The surface that this nanobody covers is a helical face of a bacterial RNA polymerase sigma-70 factor, possibly a single domain of the full protein. Aliphatic and aromatic side chains lie there among charged and polar ones.

Target sequence: MNKQITFIDIVKRHRGILYKVITMYCTNDDDKKDLEQEILIQIWKSLSSYNDSYAITTWLYRISMNVAISHYRKTFKKKVTLYD

Starting nanobody: QVQLVESGGGSVQAGGSLRLSCAASGQNIENYAMGWFRQAPGKEREGVAALLAFIDTPYYADSVKGRFTVSLDNAKNTVYLQMNSLKPEDTALYYCAANGKLFVKRFKSGAYDYWGQGTQVTVSA

Residues are numbered sequentially along each chain, without an antibody numbering scheme. All structures and binding outcomes here are computed predictions, and none is measured. Each trial makes changes to the current lead, the best design so far. At first this is the starting nanobody, which has no reliably modelled position on the target.

Trial 1 makes N31M+F54L, and predicted binding gets worse. CDR1 trades a polar amide for a flexible thioether, while CDR2 loses an aromatic ring. Neither design docks convincingly, so no particular contact can be blamed.

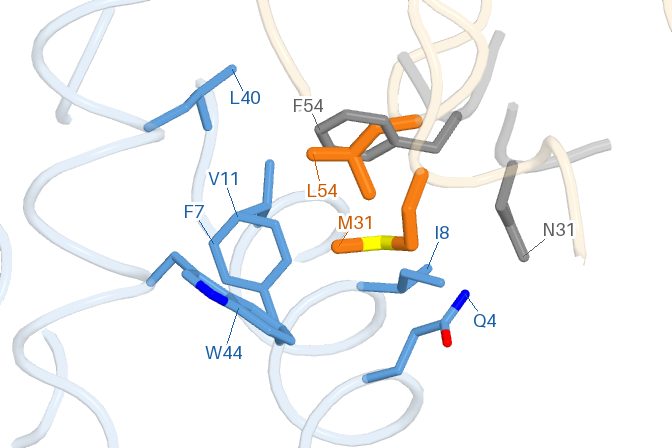
F54L and N31M near target F7, I8, V11 and L40, with old side chains gray, new ones orange and target residues blue. Only one of the repeated predictions is pictured each time, with dashes for its possible hydrogen bonds; the text counts only contacts that most of the models share.

In trial 2, the D56H+R106Y variant looks like a worse binder than the current lead in the model. It replaces an acid in CDR2 and a base in CDR3 with rings, and its placement remains uncertain.

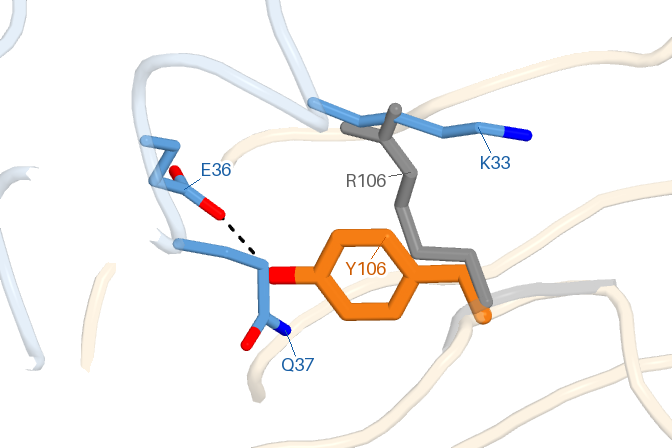
R106Y near target K33, E36 and Q37, with the old binder overlaid on the new pose.

In trial 3, the Y59Q+R106G variant has impaired predicted binding. CDR2 loses a ring, and CDR3 loses a long, charged side chain. Glycine may also loosen the loop, but there is no dependable structure to check this against.

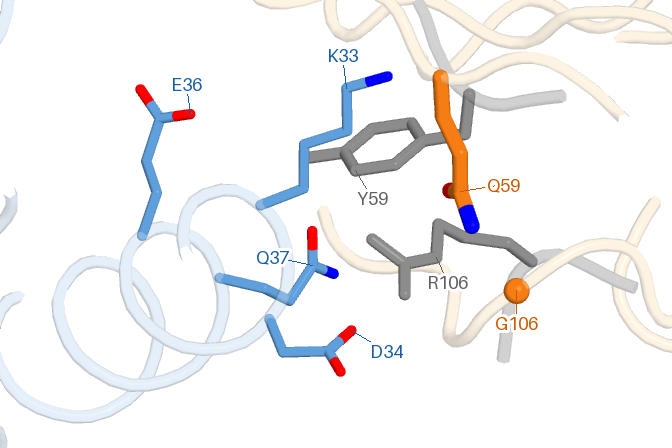
Y59Q and R106G near target K33, D34, E36 and Q37.

With the L52F+F103L changes of trial 4, the nanobody is expected to bind less strongly. CDR2 gains a ring and CDR3 loses one. Both positions stay hydrophobic, yet no clear binding mode emerges.

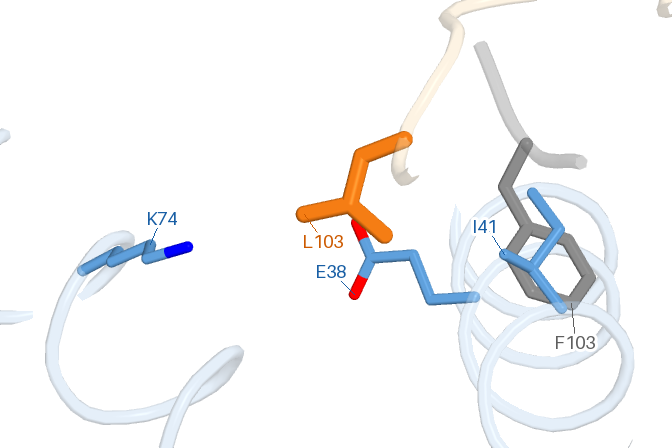
F103L near target E38, I41 and K74, with the old binder overlaid on the new pose.

For trial 5, A53P+I55V+F103S+R106L, the model predicts impaired binding. Proline constrains the CDR2 backbone and valine shortens a nearby side chain, while CDR3 gives up a ring and a charge. The docking is too uncertain to say which matters.

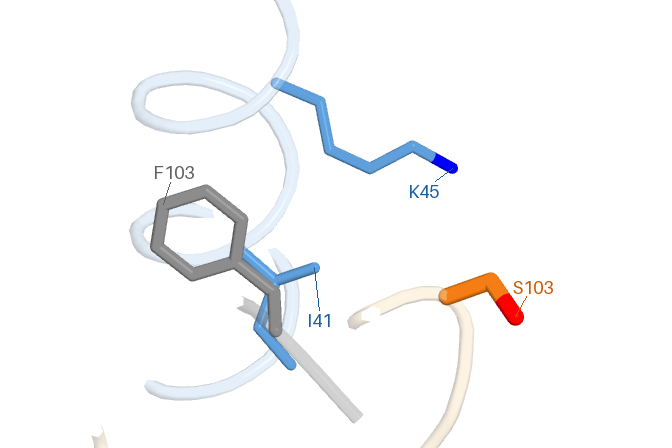
F103S near target I41 and K45, with the old binder overlaid on the new pose.

When it comes to N31I+L52I+F54D+L102S, in trial 6, computed binding declines. Hydrophobic side chains in CDR2 and CDR3 give way to aspartate and serine, which are costly to bury without polar partners. No trustworthy contacts are available to explain the result.

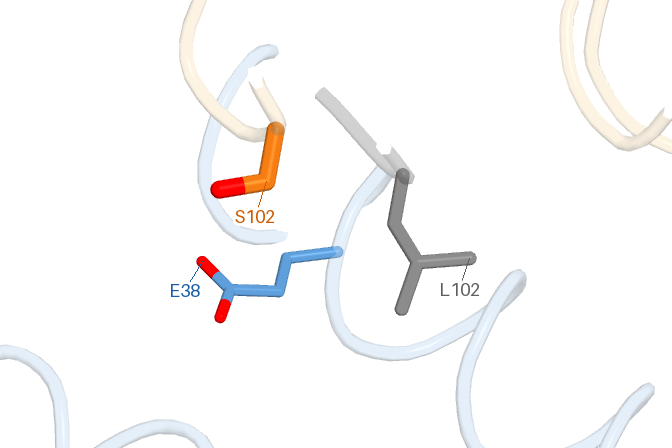
L102S near target E38, with the old binder overlaid on the new pose.

Trial 7 gives the F54L+Y59T+F103Y+V104N variant, which is modelled as a poorer binder than the current lead. CDR2 loses two rings, CDR3 becomes more polar, and the interface is still unresolved.

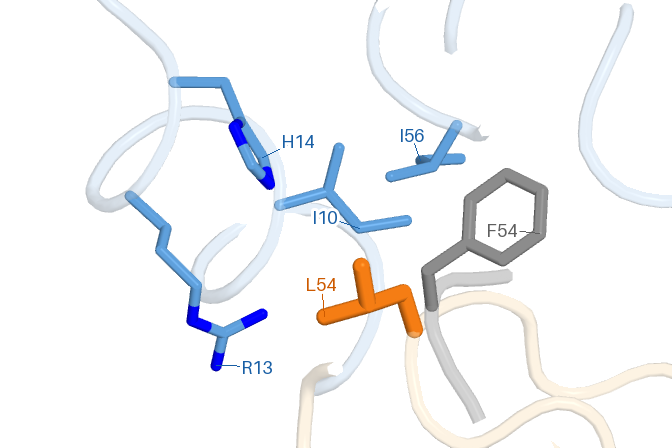
F54L near target I10, R13, H14 and I56, with the old binder overlaid on the new pose.

In trial 8, the Y59E+F103N variant is impaired in its predicted binding. Aromatic residues in CDR2 and CDR3 become an acid and an amide, reducing the surface available for packing. Again the model cannot place the nanobody with confidence.

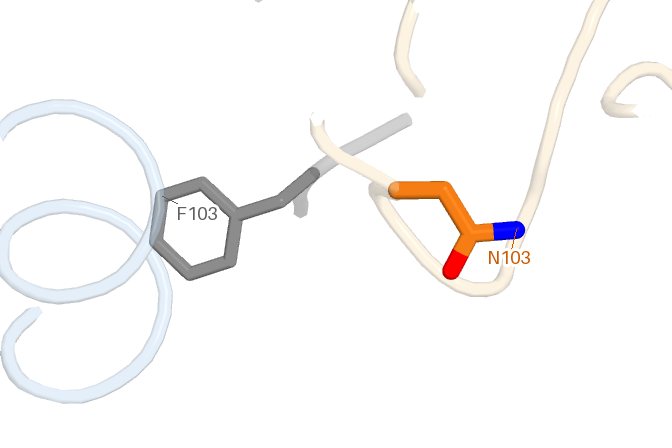
F103N, with the old binder overlaid on the new pose and no target residue close enough to draw.

If the nanobody receives L52Y+F54Y+L102S+R106F, as in trial 9, it is expected to bind more weakly. Adding aromatic bulk and hydroxyl groups to CDR2 and CDR3 yields no settled interface. The starting nanobody remains the current lead.

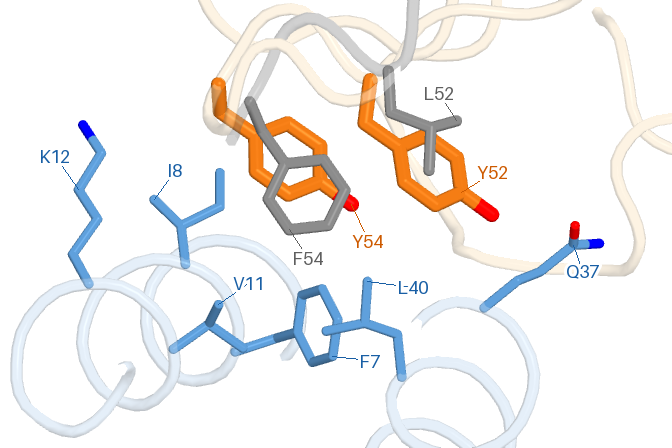
F54Y and L52Y near target F7, I8, V11, K12, Q37 and L40.

For trial 10, R106Y+F107L, the model predicts greatly improved binding. Both changes are carried forward, and the nanobody now has a credible position on the target. The new CDR3 residues contribute little directly: Y106 grazes the target's Q37, and L107 makes no lasting contact.

The effect may therefore be indirect, perhaps through the shape of CDR3. R106Y also appeared in a losing variant in trial 2, so it does not guarantee a gain. F107L has not been tried alone, and the credit belongs to the pair.

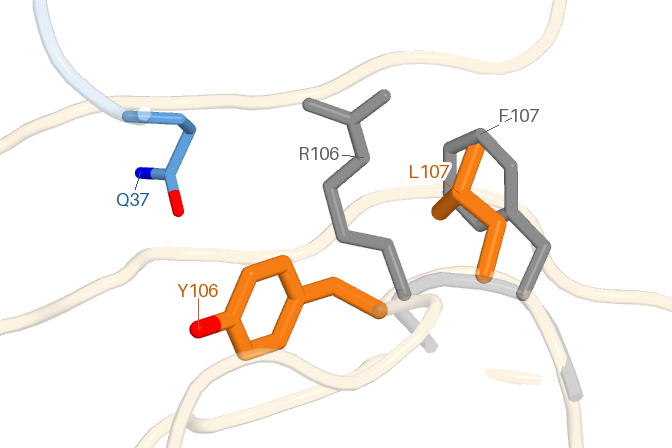
R106Y and F107L near target Q37, with the old binder overlaid on the new pose.

With D56H+A111E, in trial 11, predicted binding gets better, and this variant becomes the current lead. In CDR2, D56 only brushes the target's R15 and Y19, whereas H56 packs against R15. Position 111 in CDR3 has no persistent target contact before or after.

An acid might seem the natural partner for arginine, but a histidine ring can rest against its flat guanidinium group or its aliphatic stem. That packing is a plausible source of the gain, although A111E may contribute indirectly. D56H was also part of trial 2, so any benefit seems to depend on the rest of the nanobody.

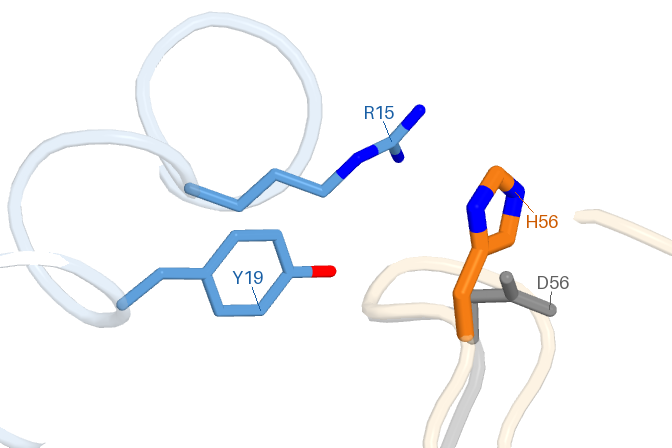
D56H beside target R15 and Y19.

In trial 12, the E30S+I55T+P58T+F103S variant looks like a far worse binder in the model and is set aside. In the current lead, E30 of CDR1 forms a salt bridge with the target's K12. I55 of CDR2 packs against the target's V11, R15, Y19, E36 and L40, and its backbone hydrogen-bonds to Y19. The backbone of P58 bonds to the target's K33, while F103 of CDR3 lies against the target's F7, L40, I41 and W44.

The variant no longer docks reliably. Serine cannot supply the charge of E30, and small hydroxyl-bearing residues are probably poor substitutes for I55 and F103 on a nonpolar surface. Their separate costs are unknown.

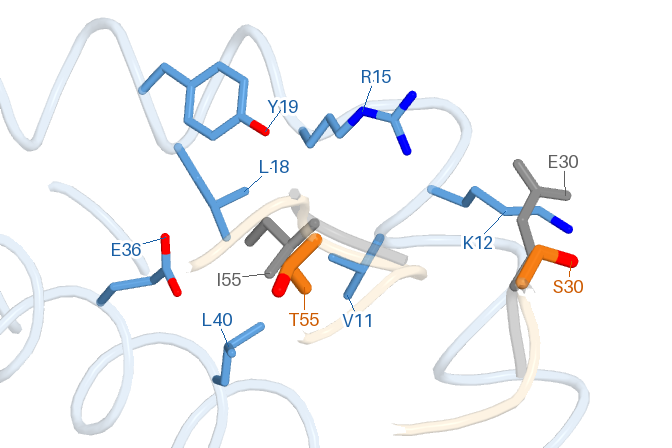
I55T and E30S overlaid on the earlier pose, near target V11, K12, R15, Y19 and L40.

In trial 13, the N31D+F54W+I55Y+G100K variant has severely impaired predicted binding and is also discarded. In the current lead, N31 just reaches the target's I8. F54 packs against the target's F7, I8 and V11, with a backbone hydrogen bond to R15, and I55 sits alongside it. The backbone of G100, in CDR3, bonds to the target's Q4.

With the changes, a well-defined interface disappears. Enlarging both CDR2 residues may crowd a close fit, and lysine adds bulk and charge where there was no side chain. Any of these could be responsible.

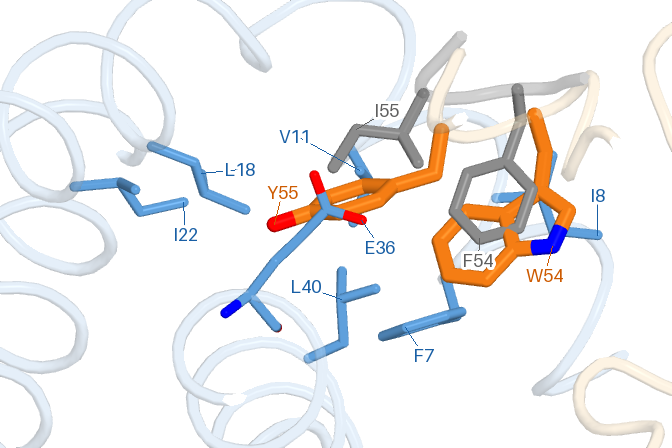
I55Y and F54W overlaid on the earlier pose, near target F7, I8, V11, L18 and L40.

Given N31V+A53T+P58S+K105N in trial 14, the nanobody is expected to bind more strongly, and all four changes join the current lead. V31 gives up the light contact that N31 made with the target's I8, while T53 in CDR2 newly grazes the target's R15. S58 keeps the backbone hydrogen bond to the target's K33, so that bond does not require proline. Position 105 in CDR3 makes no sustained contact as either residue.

The larger shifts occur at unchanged residues. Y32 in CDR1 gains a hydrogen bond to the target's Q4 and packs against its I8. Meanwhile, I55 stops packing against the target's R15, and Y59 and G100 lose their hydrogen bonds to the target's Q37 and Q4, respectively. The loops appear to settle into a better fit, though no single change can be credited.

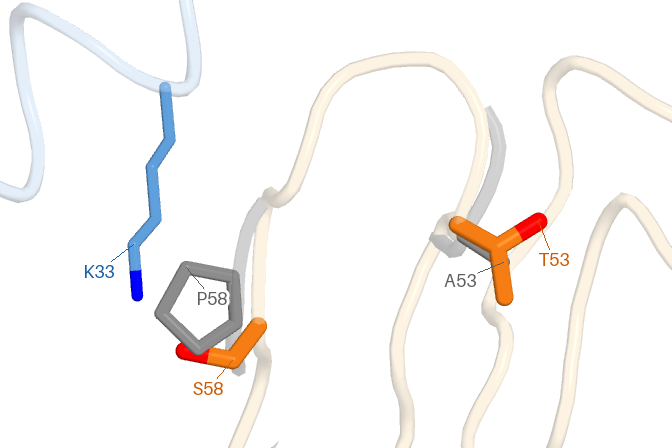
P58S and A53T, shown with target K33.

For trial 15, Y32T+F54L+I55F+G100M, the model predicts sharply impaired binding, and the current lead stands. The complex is still well defined, so the contacts can be compared. T32 only skims the target's Q4 and I8, losing the packing and hydrogen bond of tyrosine. L54 keeps contact with the target's I8, V11 and K12, but lacks the reach of F54 to F7 and L40. F55 picks up the target's R15 and L18 while also leaving L40.

Both CDR2 backbone hydrogen bonds survive. M100 even gains one to the target's Q4, and the nanobody's L102 now packs against the target's W44. These additions apparently cannot offset the losses. Swapping the aromatic and aliphatic character of positions 54 and 55 keeps the loop hydrophobic, so shape probably matters too, although the loss of Y32 may share the blame.

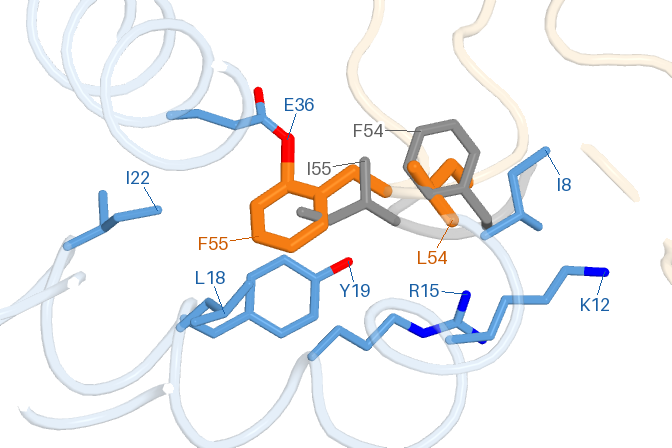
I55F and F54L near target I8, K12, R15, L18 and Y19.

When it comes to L102V+F103L, in trial 16, predicted binding gets much worse, and the changes are dropped. In the current lead, these CDR3 neighbours cover adjoining patches of the target: L102 lies against Q4, F7 and I8, and F103 against F7, L40, I41 and W44. The variant has no dependable placement. Both replacements are hydrophobic but smaller, which suggests that this surface needs the reach of at least one of the original side chains.

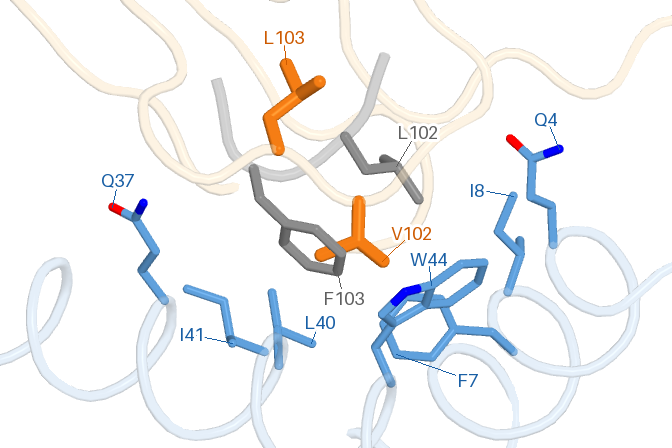
F103L and L102V near target Q4, F7, I8, L40, I41 and W44.

The best design overall comes from trial 14 and carries N31V+A53T+D56H+P58S+K105N+R106Y+F107L+A111E. It has a confidently modelled interface and is predicted to bind far better than the starting nanobody.

Final nanobody: QVQLVESGGGSVQAGGSLRLSCAASGQNIEVYAMGWFRQAPGKEREGVAALLTFIHTSYYADSVKGRFTVSLDNAKNTVYLQMNSLKPEDTALYYCAANGKLFVNYLKSGEYDYWGQGTQVTVSA

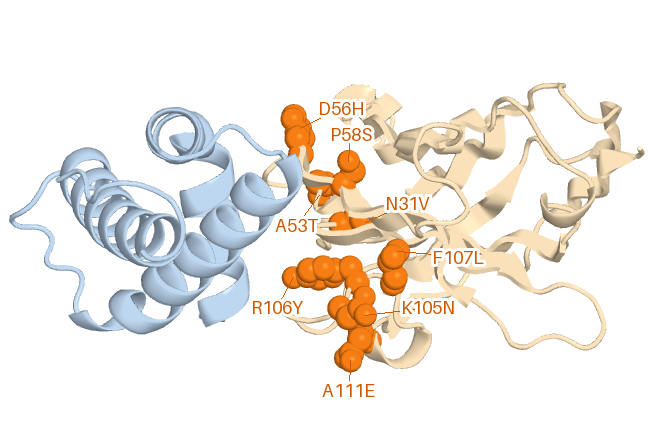
The final complex, with the target pale blue, the binder pale orange and side chains that differ from the start shown as orange spheres.

The predictions favor a binder that closely covers the target's hydrophobic patch of F7, I8, V11, L40, I41 and W44. In this nanobody, that means phenylalanine at 54 and 103, with branched aliphatic residues at 55 and 102. All four are present from the start, and the gains come from changes around them.

At the rim, the predictions favor an acid at binder position 30 for the target's K12, tyrosine at 32 for its Q4 and I8, and histidine at 56 for its R15. The nanobody's T57 packs against the target's K33 and E36 and hydrogen-bonds to E36, while its Y59 also rests on K33. The backbone at 54, 55 and 58 should stay placed to bond with the target's R15, Y19 and K33. The pair Y106 and L107 is worth keeping despite its scant direct contact.

The changes to avoid are those that shrink the four central side chains, make them polar, or enlarge the pair at 54 and 55. Each was tried only alongside other changes, so the predictions support preserving this fitted group more firmly than any rule for a single residue.